# An antibody interface on the sulfur reduction protein DsrE

The binder, an antibody Fv, covered a surface of helices and loops on the sulfur reduction protein DsrE from Acholeplasmataceae. That surface combined a hydrophobic patch, a helix bearing acidic side chains, and a stretch rich in basic residues with backbone groups open to hydrogen bonding.

Target sequence: MKVLFHIDEISKWSLLSANIKNILKENPSLSVSVVANAEAVDLFATQISLEKNVTYFVCNNALTSRKIDKTKLVSNIEITPSGVYKILLLQEEGYKYIKP

Starting Fv: VH: QVQLVQSGAEVKKPGSSVKVSCKASGGSFSSYFISWVRQAPGQGLEWMGWIIIPAGGANYAQKFQGRVIITADESSNTAYMELNSLKSEDTAVYYCAKNLFIKGSDGDRLYLRAFDIWGQGTMVTVSS VL: DIVLTQTPLSLPVSLGDQASISCRSSQSLLYSDGDNYLHWYLQKPGQSPKLLIYKASNRASGVPDRFSGSGSGTDFTLKISRVEAEDLGVYFCSQDVLRTTATFGAGTKLELK

Predicted starting complex, target first:
Amino acid sequence: MKVLFHIDEISKWSLLSANIKNILKENPSLSVSVVANAEAVDLFATQISLEKNVTYFVCNNALTSRKIDKTKLVSNIEITPSGVYKILLLQEEGYKYIKP
Amino acid sequence: QVQLVQSGAEVKKPGSSVKVSCKASGGSFSSYFISWVRQAPGQGLEWMGWIIIPAGGANYAQKFQGRVIITADESSNTAYMELNSLKSEDTAVYYCAKNLFIKGSDGDRLYLRAFDIWGQGTMVTVSS
Amino acid sequence: DIVLTQTPLSLPVSLGDQASISCRSSQSLLYSDGDNYLHWYLQKPGQSPKLLIYKASNRASGVPDRFSGSGSGTDFTLKISRVEAEDLGVYFCSQDVLRTTATFGAGTKLELK
């Protein structure tokens, strides 16, 4: 099974992190991806802790519009040209969409 | 209205550490962007770094990387700045300040490193 | 790093004068969104800094309309149309055109003749 979490608000980070931990506790073999767009991309310009074995996609359009220096992004993330389009592509790959 | 209240003045010896607190209160938002800025006596302002409450992610100015640790306690809406290996040139007033939010071109909130709310300042004196 | 140079370092005035303070940047502060990421503060003696102008020309909440900011790219000006006693203090410019750093000018002291 594959699950896609979508975050677009900074205030949802703690809830997102808890949701990921809980779902991986229920099923450790889940493929978990996160797509961040809008204001949530700001989080990735800080030294936040990322969940192990989770793929994080960060929207480039949002990074550019928000003047974020990509060289200062936290390690182990992937920049995607458009967060919305990445959400579409992941759902076409069979990911189930969850927005916390 | 958001208010920032800082811990009191401290006198420290060279080589020690200091930890200044900054409690945010008021406002209806669930997150705060808090920067730390210092000012040596008779000098200008120097940005040290910032943190997002509640997420707890921090980022630092290059000059302070490795000596400063900025943390947060989301349950109390308090940010902390800890400066290690203190020297006499670290004698300064330390401010916490909240980033201004404006509406971005996409309709989302955009924060600036323009600080609309400041704490009262915390004097840290480093002397033998 | 981007260096901000303020002139003059000291500006003696009489109450009621117009005052003008310059901030020059070593690099353009104009971002691709068309905005200039330069800000102005006033710090009165013994007080925390107070934001006056953000993004070159926008007055912060509660700031009187006698304060105005102008400029683009590398050259910026803060003007006070009629100086009042409460306007005395040190004025700082700052920039955050790149989100990884914020820097401040050295300040301009506005003081009575």

All structures and changes in binding described here were predicted by computation, not measured. Binder residues carry H: for the heavy chain or L: for the light chain, target residues have no prefix, and numbering is sequential along each chain. Each mutant was made from, and compared with, the parent sequence, meaning the best design at that point.

In the starting model, the heavy chain lay against I10, W13, L43 and T46, while the light chain gathered around K67. Salt bridges joined H:R109 to E39 and L:R99 to D42.

## The T46–I48 loop and the K67 region

The first mutant combined H:G57R, L:V97A and L:T100V. H:G57 in CDR-H2 had grazed T46, Q47 and I48; in CDR-L3, L:V97 had brushed K67 and L:T100 had rested against D69 and K72. With these edits, binding was expected to decrease relative to the parent sequence. No reliable pose emerged. Arginine may have crowded the target loop, but its effect could not be separated from the others.

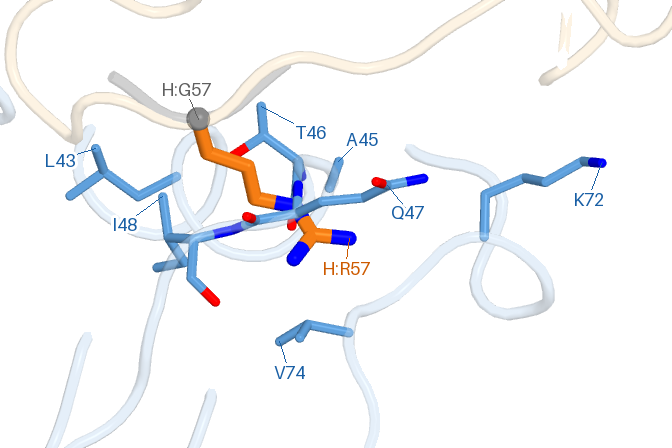
H:G57R is laid onto the parent pose near T46, Q47 and I48, with the old side chain gray, the new one orange and target residues blue. Throughout, dashed lines are the polar contacts of just the one model drawn; the description keeps to bonds found in a majority of the models.

L:D96S changed a CDR-L3 aspartate whose backbone had hydrogen-bonded to K67. Predicted target affinity was lower than for the parent sequence. The mutant could not be placed with confidence. Serine retains the backbone groups, so the aspartate may have contributed by shaping the loop or by offering negative charge near the lysine.

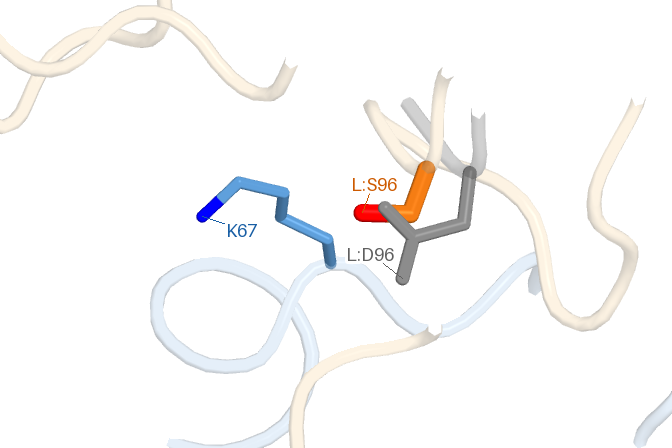
L:D96S is shown beside K67.

## The hydrophobic patch and its borders

H:S31K, H:A55D and H:L110A came together. H:S31 in CDR-H1 had made no lasting contact, H:A55 in CDR-H2 had leaned on W13, and H:L110 in CDR-H3 had skimmed R66. The set was evaluated for its effect on binding, and the computed call was unfavorable. Its contacts remained uncertain. One plausible cost was stripping water from a carboxylate where alanine had met the tryptophan ring.

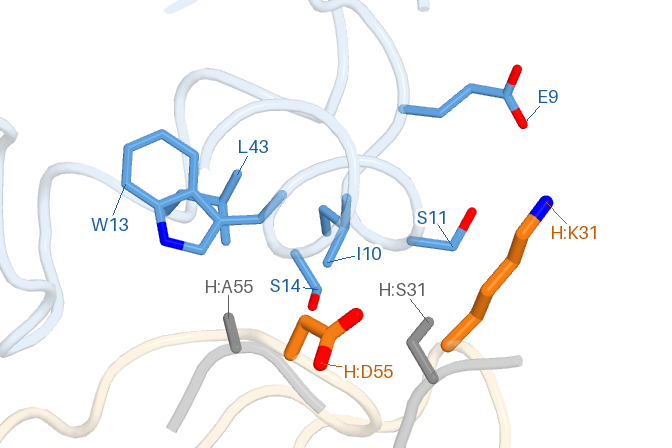
H:A55D and H:S31K are shown with I10, S11, W13 and S14.

Another mutant joined H:G57A, H:Y111R and L:D96L. The glycine had bordered T46–I48, H:Y111 in CDR-H3 had lightly touched D42 and R66, and L:D96 had made its backbone bond to K67. Binding was expected to fall below that of the parent sequence. No dependable pose showed why, although the loss of aspartate echoed L:D96S.

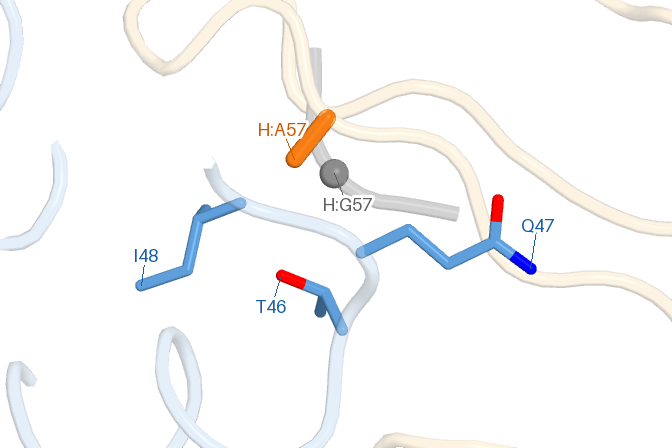
H:G57A is shown with T46, Q47 and I48.

H:G57W alone put the largest side chain where glycine had only grazed T46, Q47 and I48. Modelled affinity was lower than for the parent sequence, and the binding geometry was unresolved. There was probably too little room beside the backbone hydrogen bond between H:A58 and Q47, or CDR-H2 needed a conformation that glycine adopts more easily.

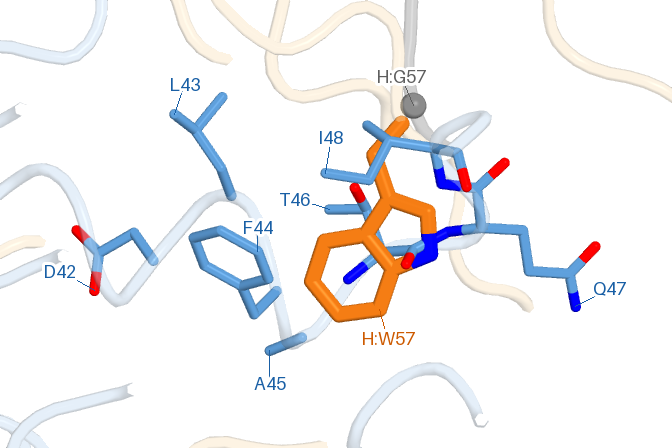
H:G57W is overlaid on the parent pose beside target residues D42 through I48.

H:I52H replaced a CDR-H2 isoleucine that had nestled against L43 and T46. Its predicted effect on binding was unfavorable. No convincing complex was obtained, but a flat, polar imidazole was likely a poorer partner for leucine and the threonine methyl group than a branched hydrocarbon.

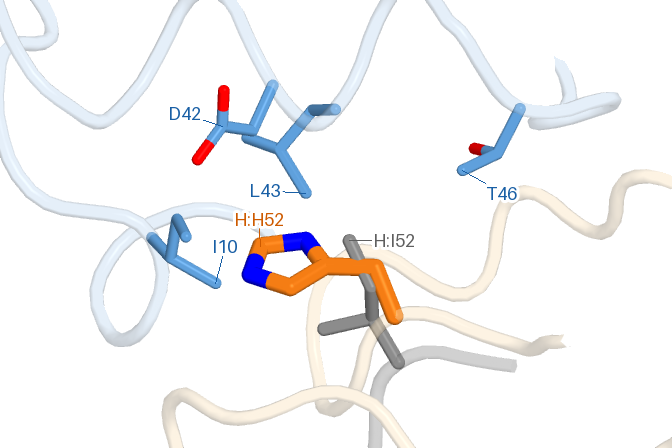
H:I52H is overlaid on the parent pose among I10, D42, L43 and T46.

H:F33L, H:D108V and H:Y111Q were tried as a group. H:F33 in CDR-H1 had covered I10, H:D108 in CDR-H3 had sat against A38, and H:Y111 had just reached D42 and R66. Binding was expected to weaken relative to the parent sequence. The pose was uncertain; removing two aromatic rings and a charge may have disturbed packing within the binder as well as against the target.

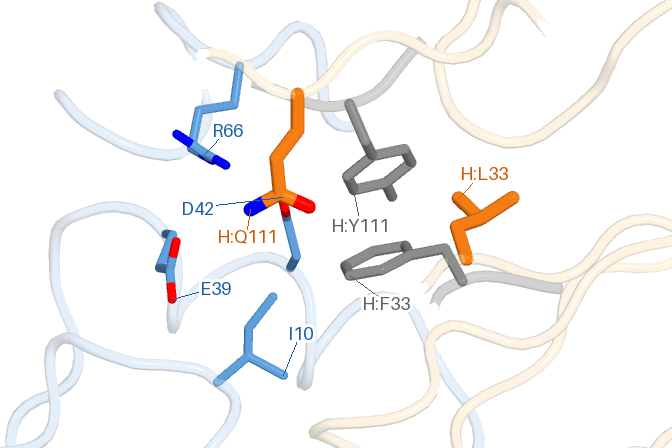
H:Y111Q and H:F33L are laid onto the parent pose with I10, E39, D42 and R66.

## The light chain along K67–K72

L:L98R introduced a positive charge at a CDR-L3 leucine that had made only glancing contact with K67. Computed affinity was lower than for the parent sequence. The model gave no trustworthy placement, leaving repulsion from this basic stretch of the target as one possible reason.

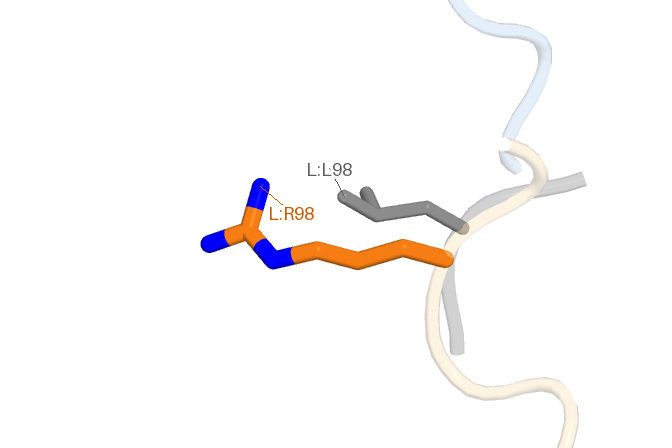
L:L98R is shown with no target residue close enough to draw.

L:D96N exchanged acid for amide at the residue whose backbone had bonded to K67. The computed verdict on binding was unfavorable, and no firm contacts could be assigned. Because asparagine is so close to aspartate in shape, this result and L:D96S together suggested that the negative charge mattered.

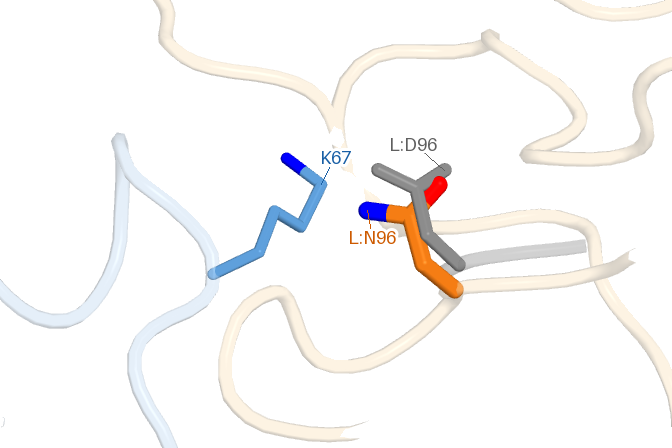
L:D96N is shown beside K67.

The next mutant carried H:F33I, L:A60F and L:T100H. H:F33 had lain on I10, L:A60 in CDR-L2 had lacked any stable target contact, and L:T100 had met D69 and K72. With these edits, binding was expected to increase relative to the parent sequence, and all three were carried forward. H:I33 only brushed I10, L:F60 found no steady partner, and L:H100 still lay against D69 and K72. Histidine may have offered that polar pair a broader surface capable of hydrogen bonding, but no edit was isolated.

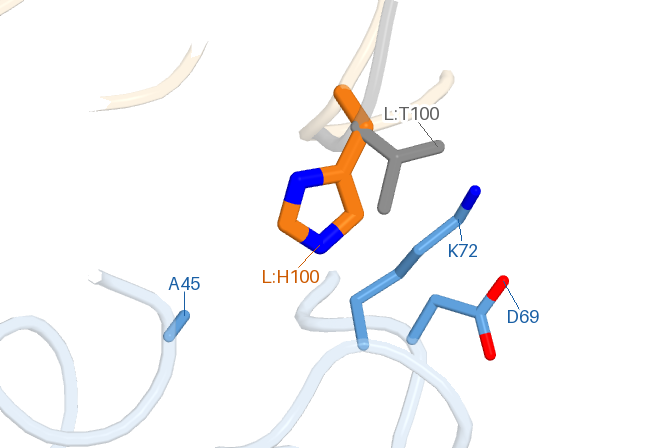
L:T100H is shown with A45, D69 and K72.

## CDR-H2 and CDR-L1

H:G57T was combined with L:Y31Q and L:S32F. The glycine had skirted T46–I48. In CDR-L1, L:Y31 had hydrogen-bonded to the T64 backbone and pressed against K67, while L:S32 had made no persistent contact. Predicted affinity was far lower than for the parent sequence. No pose was secure, though a branched residue at H:57 and the loss of the tyrosine were both plausible causes.

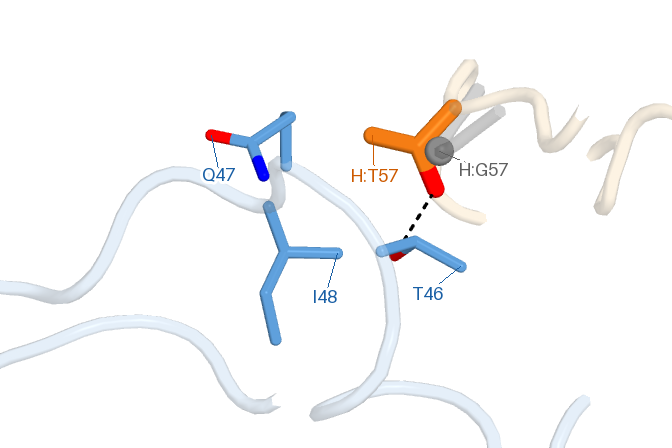
H:G57T is shown with T46, Q47 and I48.

H:G56R changed the neighboring CDR-H2 glycine, which had held no steady contact with the target. It was evaluated alone, and the predicted effect on binding was favorable, so it entered the parent sequence. The arginine had no lasting target partner either, but H:P54 now settled against S11. The benefit may therefore have been indirect, through a shift in the loop.

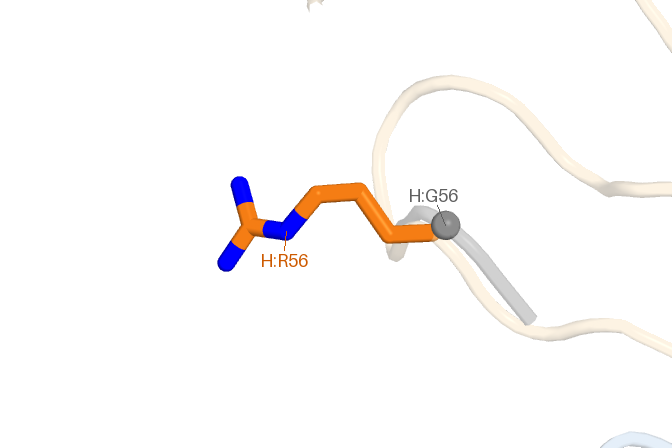
H:G56R is shown with no target residue within drawing range.

## Around E39, D42 and R66

H:S30Y, H:R109K and L:Y31Q followed. H:S30 in CDR-H1 had grazed S11, H:R109 in CDR-H3 had lain against E39 while its backbone bonded to R66, and L:Y31 had engaged T64 and K67. Binding was expected to decrease sharply relative to the parent sequence.

H:Y30 rested on S11 and H:K109 kept both of the arginine's contacts, while L:Q31 stayed against K67 but lost the T64 bond. L:D33 gained a salt bridge to K67, H:D106 lost one to R66, and H:D108 no longer sat close to the like charge of E39. Two large predicted losses now shared L:Y31Q, which implicated the tyrosine without proving its role.

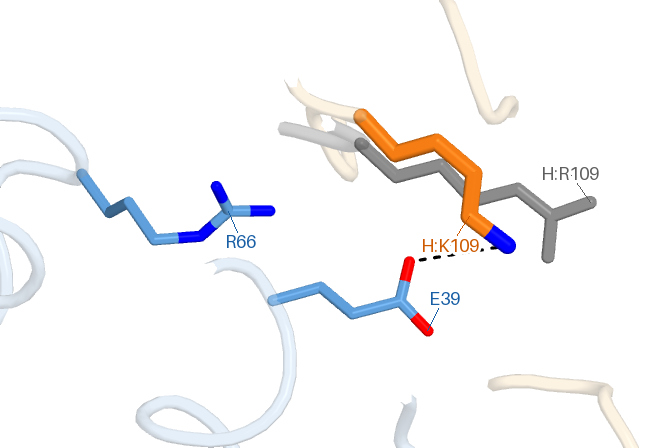
H:R109K is shown with E39 and R66.

H:N99D in CDR-H3, L:L29V in CDR-L1 and L:L98N in CDR-L3 altered residues that had no stable target contacts in the parent sequence. Predicted affinity was far higher, and all three edits were kept. Of the new residues, only L:N98 reached the target, brushing K67.

Elsewhere, H:W50 came to rest on A45 and T46, and H:R109 regained a salt bridge to E39. H:D108 lost both its contact with A38 and its close approach to E39, and the H:D106 bridge to R66 disappeared. A rearrangement that better matched the charge of E39 may have helped, though no single edit could be credited.

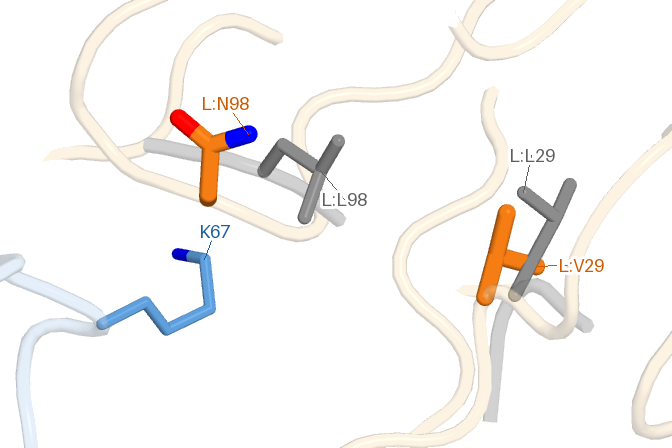
L:L98N and L:L29V are shown with K67.

H:I33L, L:D96N and L:R99A were then made together. By this stage H:I33 sat against I10, and L:D96 only skimmed K67. L:R99 in CDR-L3 had formed a salt bridge with D42, a backbone-to-backbone bond with K67 and a packing contact with I68. The computed call on binding was strongly unfavorable.

L:A99 preserved the K67 and I68 contacts but could not pair with D42. H:L33 merely grazed I10 and D42, L:N96 still skimmed K67, and H:W50 left A45. New hydrogen bonds from H:D108 and H:R109 to E39, and renewed packing of H:D108 against A38, evidently did not compensate. The missing salt bridge was a likely contributor.

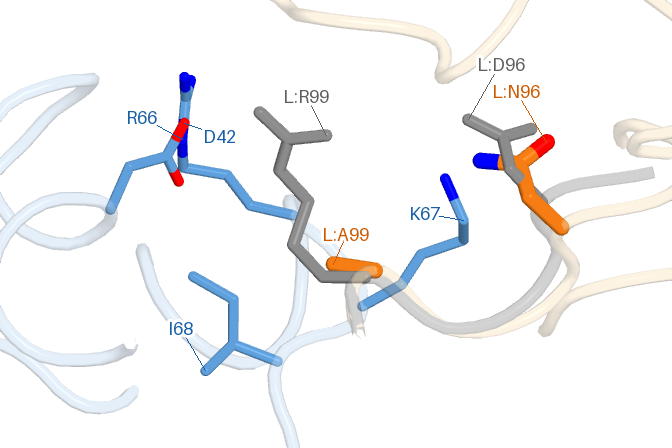
L:R99A and L:D96N are shown with D42, R66, K67 and I68.

## The A45–I48 edge

H:W50N, H:G57R and L:D96R were introduced together. H:W50 in CDR-H2 had covered A45 and T46, H:G57 had lightly touched T46–I48, and L:D96 had brushed K67. Binding was expected to drop far below that of the parent sequence. The complex could not be modelled with confidence. Lost aromatic packing, crowding at H:57 and charge reversal near K67 could each have contributed.

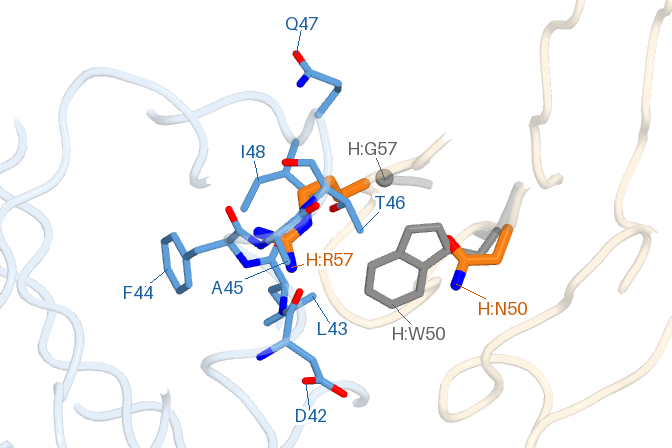
H:G57R and H:W50N are laid onto the parent pose beside target residues D42 through I48.

## The whole interface

The best design carried H:F33I, H:G56R, H:N99D, L:L29V, L:A60F, L:L98N and L:T100H. It was predicted to bind far better than the starting Fv, and its interface was modelled with confidence.

Final Fv: VH: QVQLVQSGAEVKKPGSSVKVSCKASGGSFSSYIISWVRQAPGQGLEWMGWIIIPARGANYAQKFQGRVIITADESSNTAYMELNSLKSEDTAVYYCAKDLFIKGSDGDRLYLRAFDIWGQGTMVTVSS VL: DIVLTQTPLSLPVSLGDQASISCRSSQSVLYSDGDNYLHWYLQKPGQSPKLLIYKASNRFSGVPDRFSGSGSGTDFTLKISRVEAEDLGVYFCSQDVNRHTATFGAGTKLELK

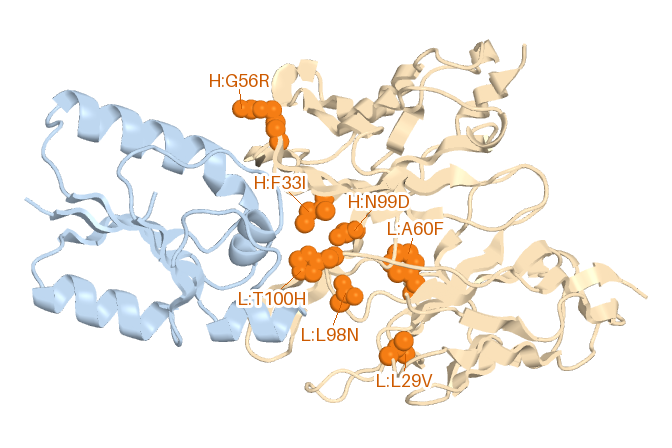
The final complex is shown with the target pale blue, the binder pale orange and side chains that differ from the start as orange spheres.

The predictions favored nonpolar side chains over the hydrophobic patch and its border: H:I33 and H:P54 on I10, H:I52 on I10, L43 and T46, H:A55 on W13, and H:W50 on A45 and T46. Beside them, H:A58 and H:N59 hydrogen-bonded to the backbone of Q47 and A45, respectively.

On the charged surface they favored complementary charges flanked by aromatic rings. H:R109 paired with E9 and E39, L:R99 with D42, and, in the final model, H:D108 with R66. H:F101 and H:Y111 lay against E39, and L:Y31 and L:Y37 against K67, while L:Y31 and L:H100 bonded to the backbone of T64 and D69, respectively.

The predictions also favored keeping glycine at H:57 and aspartate at L:96 despite their modest contacts, since every mutant that replaced either fared worse. They argued against histidine at H:52 and arginine at L:98 and, less directly, against an acid at H:55 or the removal of H:W50, L:Y31 or L:R99. Most of the retained edits lay at positions without steady target contact, so the favored approach was to preserve the main packing and charge pairs while varying the loop residues around them.